# Nanobody side chains against a zinc-ribbon protein

The target is a transposase zinc-ribbon domain-containing protein from Reyranella soli, possibly a single domain of it.

Target sequence: MEQELNRRTREALAMFADEVSAHRYLERVLWPDGVRCPRCRSGSRVRKLNGASTRAGTYKCYGCRKMFSLLHGTVMSSSHVPAHKWLQAIYLTDGGTRPMRPYHLHRILDVSFKTASSMMRRICEE

Starting nanobody, numbered sequentially rather than by an antibody scheme: QVQLQESGGGVVGPGGSLRLACAFSGRTSNIKNAAWFRQTPGEERDFVAAIFWILGATSYGDFVEGRFTITRDNAKNTVNLQMNFLKPEDTADYYCAASRGILNVWTLKYWGQGTQVTVSS

Folding the sequences together gives this model.
């Protein structure tokens, strides 16, 4: 029981260690056939922006001439919590032999108890 | 103990539209992701569309080209695929699938039996 929670905690922290790993996971999940513009749904005129002054996970659609974020339309787009902590929270609440509790989650993620409770409510809303 | 049942398939002329529905029944509270795939005889299944309601996003296969829209109707416990501007190449068996986990979105444990879409040439 305790060994399983500790193992799953180590896995979550390693799998989603930073924003780069979080964004790579989301790119694979959201666009298995390659990136698509959320407005016109074209893939052929979309480029990922990799410049030094560009935020990670930013894309440009040359059909619409607008930029968009990898996080657009996700639960993470309006949250102050970084994406990698969201994914760690989801991993930890979506498995194991015991329900995750906000008290443990807030300590694992290093976020406030209120923030952890809010995140869990949104993850477990049904 | 989750059942998926597709409906809405049929025969339509080129340029026509169809709306497929995937109804969930049984213990559906653990279903947080759904997808549509299609298959022609002798070929591998092709990804059509997916919807992830906890992550809050949708995804579409290359060949969709903006013609299809996946939506969720929580009140009716269904996931729908609106298909517009249908082409003969869209002729296939269409399957809905769902995953139990929020993050393992492509670990699709539950599958329906399929509904045939035929676009006459």
């Amino acid at each position: 029981m305790e060994q399983e929670l500790n193992r799953r905690t180590r896995e979550a922290l390693a799998m989603f260690a930073d924003e780069v790993s979080a964004h790579r996971y989301l790119e694979r999940v959201l666009w298995p056939d390659g990136v698509r513009c959320p407005r016109c749904r074209s893939g052929s005129r979309v480029r990922k922006l990799n410049g030094a002054s560009t935020r990670a996970g930013t894309y440009k659609c040359y059909g619409c001439r607008k930029m968009f974020s990898l996080l657009h339309g996700t639960v993470m787009s309006s949250s102050h919590v970084p994406a990698h902590k969201w994914l760690q929270a989801i991993y930890l609440t979506d498995g194991g032999t015991r329900p995750m509790r906000p008290y443990h989650l807030h300590r694992i993620l290093d976020v406030s108890f209120k923030t952890a409770s809010s995140m869990m409510r949104r993850i477990c809303e049904e | 103990q989750v059942q998926l049942q597709e409906s809405g398939g049929g025969v339509v002329g080129p340029g026509g539209s169809l709306r497929l529905a995937c109804a969930f029944s049984g213990r559906t509270s653990n279903i947080k992701n759904a997808a549509w795939f299609r298959q022609t005889p002798g070929e591998e299944r092709d990804f059509v569309a997916a919807i992830f309601w906890i992550l809050g996003a949708t995804s579409y296969g290359d060949f969709v080209e903006g013609r299809f829209t996946i939506t969720r109707d929580n009140a009716k416990n269904t996931v729908n695929l609106q298909m517009n501007f249908l082409k003969p190449e869209d002729t296939a068996d269409y399957y809905c699938a769902a995953s139990r986990g929020i993050l393992n979105v492509w670990t699709l444990k539950y599958w329906g039996q399929g509904t045939q879409v035929t676009v006459s040439s």

The site combines a greasy, largely helical patch (target F16, Y25, V29, L30, I90, Y91) with loops carrying P32, V75 and the charged D33, R36, D94 and E126. The binder meets it with CDR2, CDR3 and some framework. All structures and binding outcomes here are computed, not measured.

## CDR2 and the target's loops

The first swap is S59T, in CDR2, where the serine hydrogen-bonds to the backbone of target L30. According to the structural model, S59T decreases binding. Threonine keeps the bond, so the contacts don't explain the loss, though its extra methyl may fit poorly.

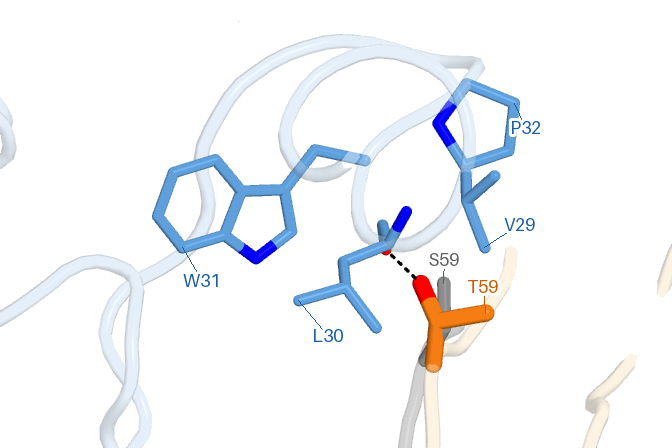
S59T near target V29, L30, W31 and P32, with the old side chain gray, the new one orange and target residues blue. These views use one predicted model apiece and draw its polar contacts as dashes; the description keeps to bonds found in a majority of the models.

W53Y replaces a CDR2 tryptophan that only grazes target E126. There is reason to expect that it makes binding stronger, and Y53 enters the working design. Tyrosine touches E126 just as lightly, so any benefit may lie in how the smaller ring supports the binder's loop.

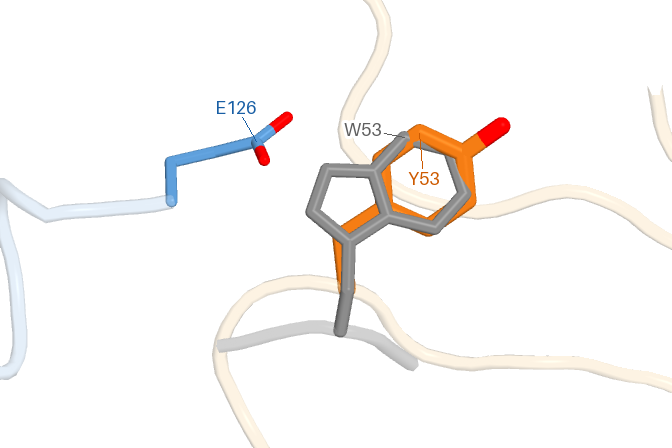
W53Y beside target E126.

## The helical patch and its border

In CDR3, L103Y replaces a leucine that packs against target F16, Y25, I90 and Y91 and hydrogen-bonds to Y25 through its backbone. For this swap, predicted binding is lower. The tyrosine rests on M15 and Y91, while binder I102 takes over the bond to Y25. A rigid, polar-tipped ring probably cannot settle where leucine does.

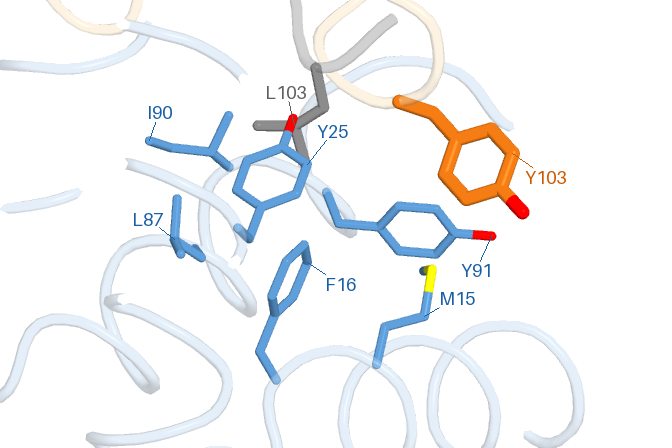
L103Y among target M15, F16, Y25, L87, I90 and Y91.

Binder G56, in CDR2, brushes target G73 and T74. With G56N, the binder is predicted to end up binding about as well as before. Asparagine packs on target V75 to no evident benefit, and the working design keeps glycine.

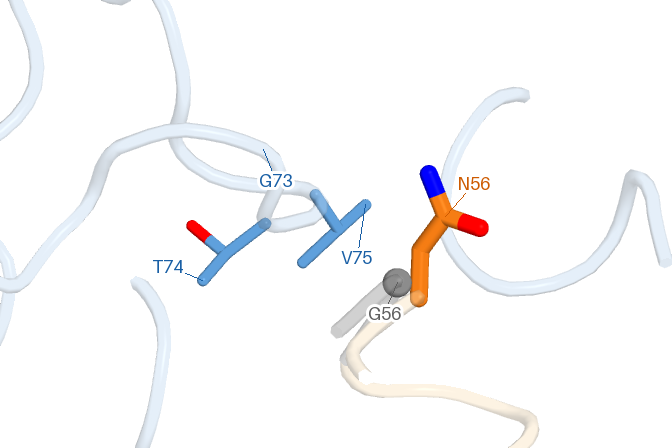
G56N beside target G73, T74 and V75.

L103F puts a hydroxyl-free ring in place of the leucine lying on target F16, Y25, I90 and Y91. Honestly, the modelled mutant looks like a step backward. Phenylalanine keeps those partners and adds L87, but the backbone bond to Y25 passes to binder I102, which loses its bond to target D94. Both aromatics shift their neighbour, suggesting that shape matters here as well as greasiness.

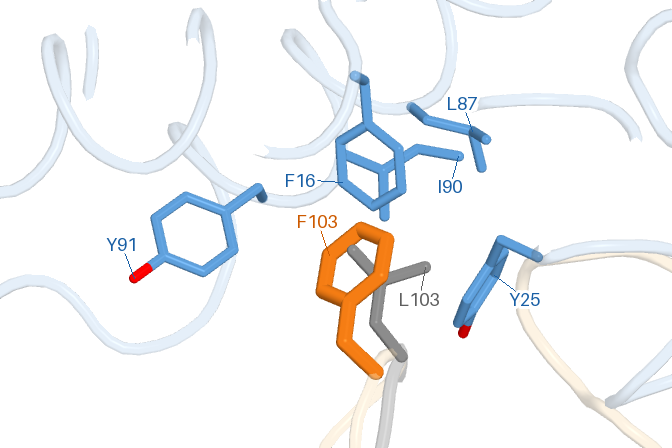
L103F among target F16, Y25, L87, I90 and Y91.

## Along CDR2

Y53S removes the binder ring that skims target E126. Predicted affinity after this swap: sharply reduced. Serine finds no lasting partner, and the salt bridge from binder R72 to E126 disappears, as do binder I54's packing on target I123 and binder L103's bond to Y25. The ring may hold surrounding residues in position.

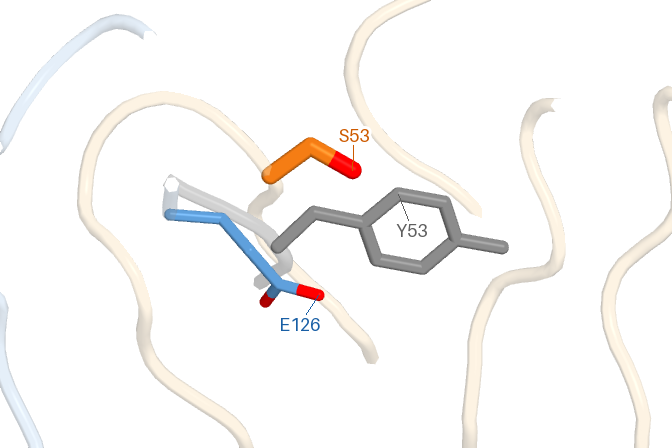
Y53S near target E126.

L55M changes a binder leucine whose backbone hydrogen-bonds to that of target V75. According to the structural model, it decreases binding greatly. The complex cannot be placed reliably, leaving no new contacts to read. Methionine has the same backbone, so leucine's compact, branched side chain is probably what seats this stretch.

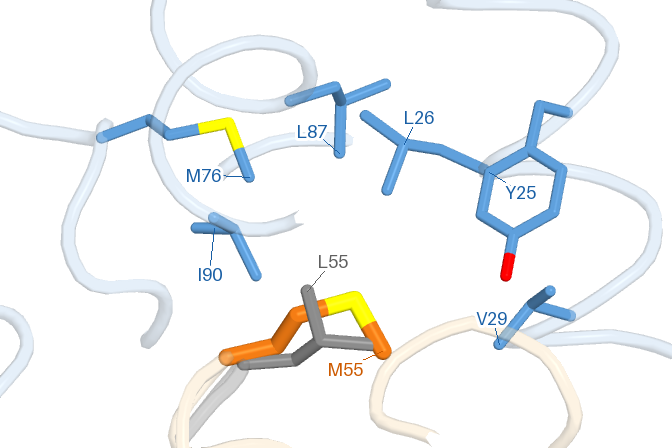
L55M among target Y25, L26, V29, M76, L87 and I90.

S59D puts a carboxylate where the binder's serine bonds to the backbone of target L30. There is reason to expect much weaker binding. No trustworthy binding mode emerges. Aspartate cannot normally donate a hydrogen bond and is costly to bury; together with the threonine result, this suggests a tight spot for a small, neutral donor.

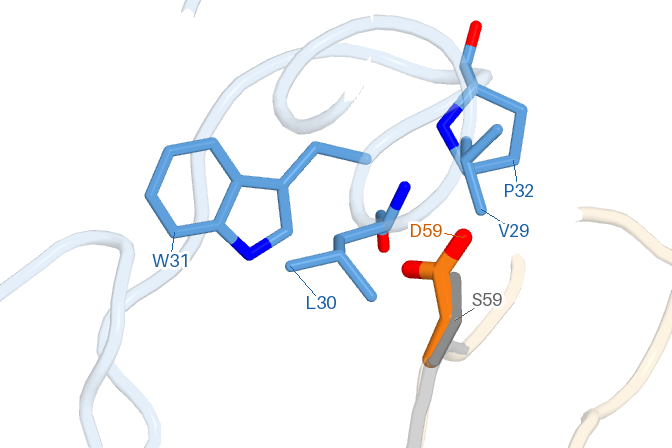
S59D laid onto the earlier design's pose, near target V29, L30, W31 and P32.

A57V enlarges a binder alanine in light contact with target L30, G73 and T74. For this swap, computed binding is far lower. The model settles on no dependable arrangement. The alanine's light touch may reflect a narrow gap that valine overfills.

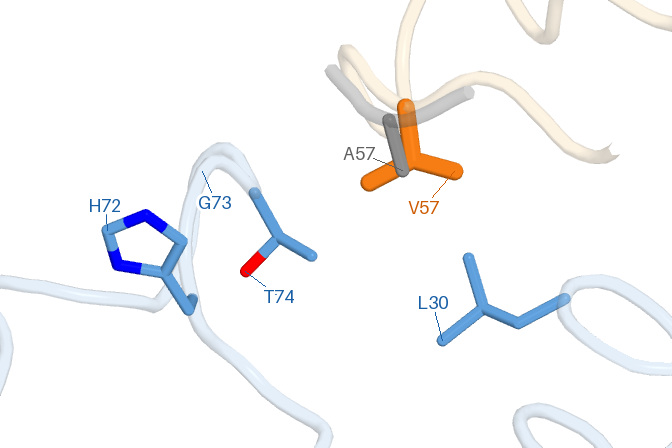
A57V beside target L30, H72, G73 and T74.

Y53V trades the binder tyrosine at the edge of target E126 for a short, branched hydrocarbon. The binder is expected to end up binding much worse. Its placement becomes uncertain. With serine and valine both far behind the aromatics, position 53 seems to need a ring, and hydrophobicity alone is no substitute.

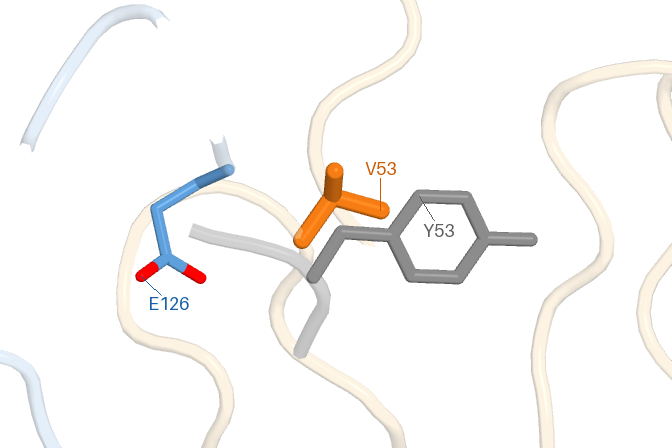
Y53V near target E126.

A57T brings a hydroxyl and a branch to the binder alanine next to target L30, G73 and T74. Honestly, this one looks like a long step backward in the predictions. Again the complex has no reliable geometry. Threonine resembles valine in shape but is more polar, so bulk is the likelier shared problem.

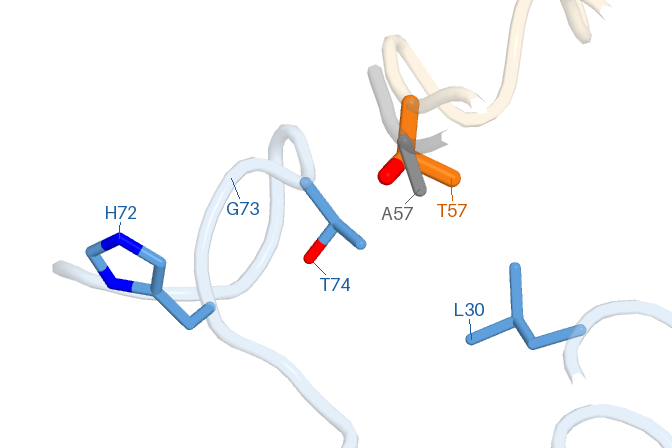
A57T beside target L30, H72, G73 and T74.

## Around target I90 and D94

I54L rearranges the branching of a CDR2 residue that packs on target I123 and E126. Predicted affinity after the swap: improved, and L54 joins Y53 in the working design. Leucine lies on I90 and D94 instead, and binder L55 gains packing on target L26. Binder I102 leaves D94, gains Y91 and takes over the Y25 backbone bond from L103. Moving the branch away from the backbone may let both loops sit more comfortably on the helices.

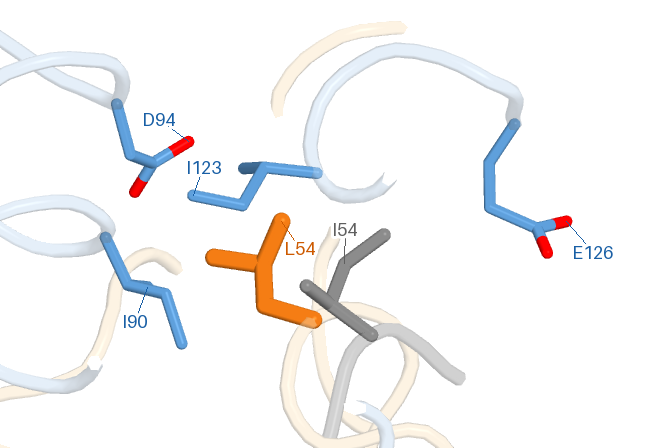
I54L among target I90, D94, I123 and E126.

I102L makes the same exchange in CDR3, where isoleucine now packs on target Y25, I90 and Y91 and bonds to Y25 through its backbone. According to the structural model, it increases binding, so the working design becomes W53Y+I54L+I102L. Leucine keeps those contacts and reaches F16, while K32 in the binder's CDR1 forms a salt bridge with target D94. Fuller coverage of the patch and the new charge pair plausibly both help.

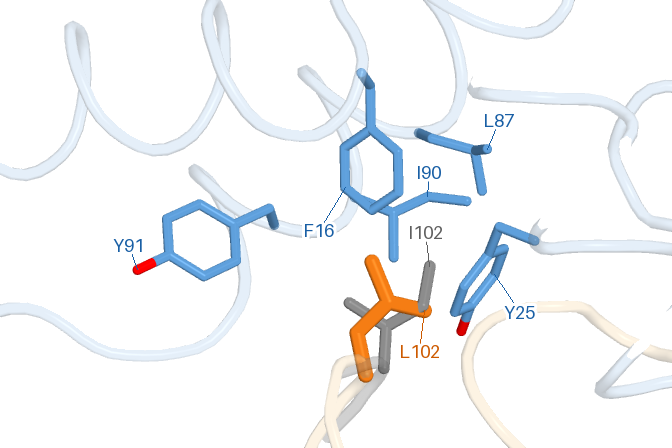
I102L among target F16, Y25, L87, I90 and Y91.

L103R introduces a charge at the binder leucine that now rests on target M15, F16 and Y91. There is reason to expect that it makes binding far weaker. No credible docked structure results. These partners offer no opposite charge, and arginine, like the aromatics, is probably too large.

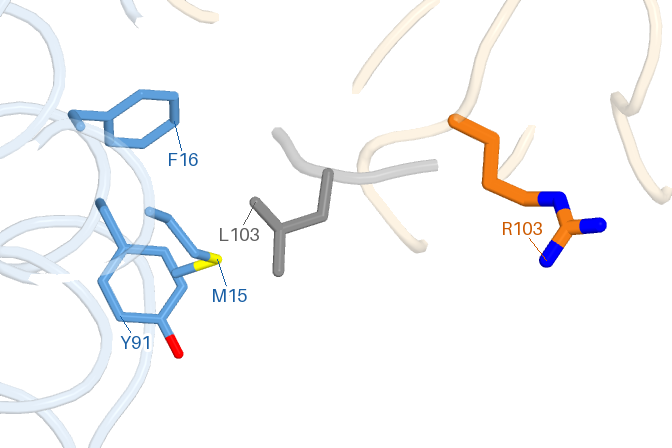
L103R laid onto the earlier design's pose, near target M15, F16 and Y91.

## CDR2 and CDR3 at the rim

G56N returns in the updated working design, where the glycine lightly touches target G73, T74 and V75. This time, predicted binding is lower. Asparagine packs on V75 and E126, but binder N74 loses its hydrogen bond to E126 and binder D62 its backbone bond to target D33. The swap was neutral earlier, so room for a side chain here seems to depend on how the surrounding residues sit.

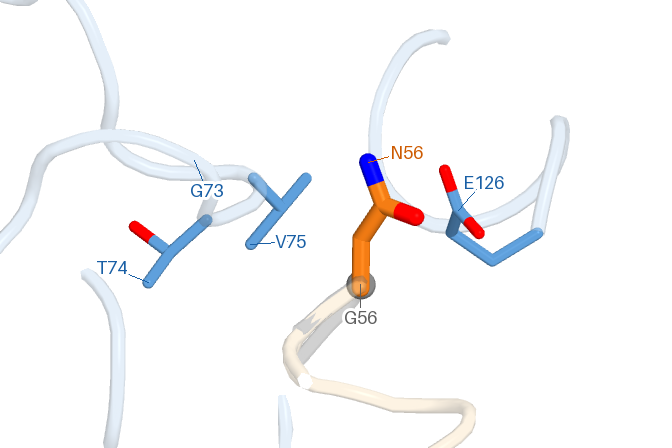
G56N near target G73, T74, V75 and E126.

L54I restores the original binder residue in place of the leucine on target I90 and D94. The binder is predicted to end up binding far worse. Isoleucine keeps both partners, yet binder A57 comes off target T74, binder D62 stops packing on D33, and binder N74 loses its bond to E126. Branching next to the backbone may strain CDR2, with effects across the interface.

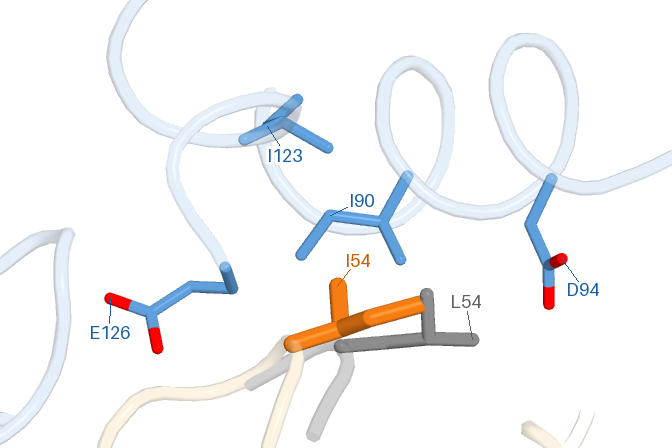
L54I among target I90, D94, I123 and E126.

G101Y adds a large ring at a CDR3 glycine that just reaches target D94. Honestly, the computed mutant looks like a major step backward. Tyrosine makes no stable target contact. Binder K32 gains packing on D94, but binder L102 lets go of its packing on F16 and Y25, and binder W106 loses its bond to the V29 backbone. Glycine probably permits the loop shape that presents those residues.

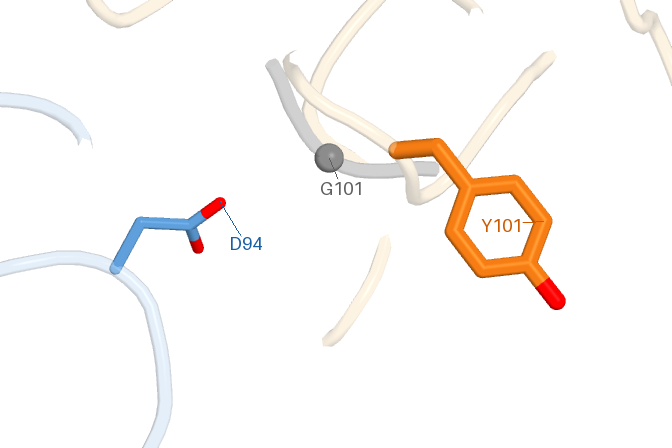
G101Y near target D94.

L54R places a positive charge at the binder leucine covering target I90 and D94. Predicted affinity after this swap: essentially unchanged, and leucine stays. Arginine keeps both partners, adds I123 and forms a salt bridge with D94. However, binder K32 loses its own bridge to D94, binder S59 its packing on L30, and binder D62 its backbone bond to D33. The new charge pair appears merely to replace an existing one.

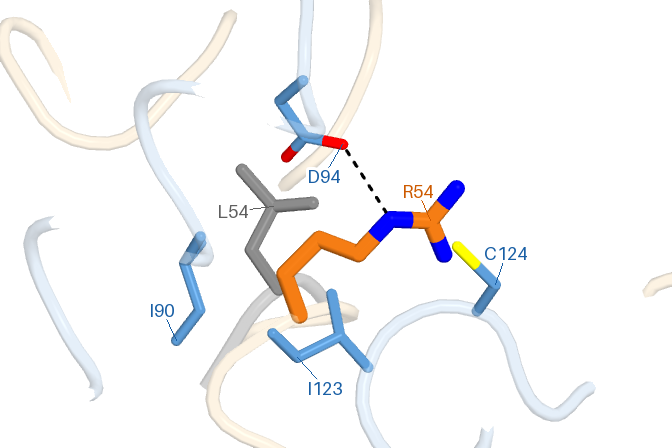
L54R among target I90, D94, I123 and C124.

## The whole interface

The best design is W53Y+I54L+I102L. It is predicted to bind far better than the starting nanobody, and its interface is modelled with confidence.

Final sequence: QVQLQESGGGVVGPGGSLRLACAFSGRTSNIKNAAWFRQTPGEERDFVAAIFYLLGATSYGDFVEGRFTITRDNAKNTVNLQMNFLKPEDTADYYCAASRGLLNVWTLKYWGQGTQVTVSS

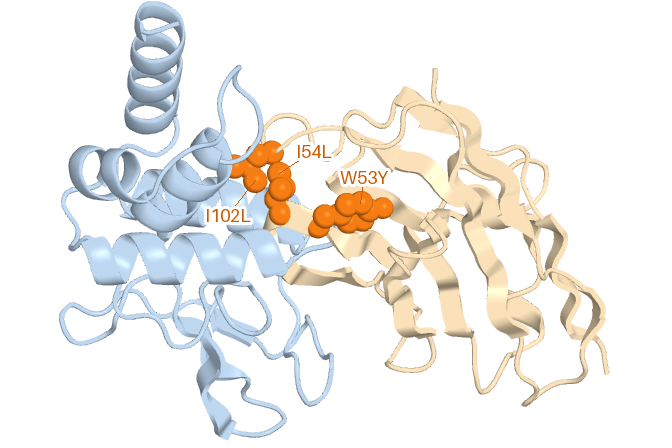
The final complex, with the target pale blue, the binder pale orange and side chains that differ from the start as orange spheres.

The predictions favor leucines on this target's hydrophobic surface: binder L102 and L103 over target M15, F16, Y25, I90 and Y91, L54 on I90 and D94, and L55 on L26 with its backbone paired to V75. Leucine is preferred to isoleucine at 54 and 102, and arginine is tolerated at 54.

Around these, they favor an aromatic at binder position 53, preferably tyrosine, a serine at 59 to bond with the target's L30 backbone, alanine at 57, and glycines at 56 and 101. Binder F47, F52, V105 and W106 cover target V29, L30 and P32, while binder K32, D62 and N74 pair with target D94, R36 and E126 respectively; none of these was varied, so their individual worth is untested.

The predictions argue against rings or arginine at 103, methionine at 55, small side chains at 53, added bulk at 57 or 101, and a branch or negative charge at 59. Above all, they favor side chains that preserve the fit of both loops, even at positions that hardly touch the target.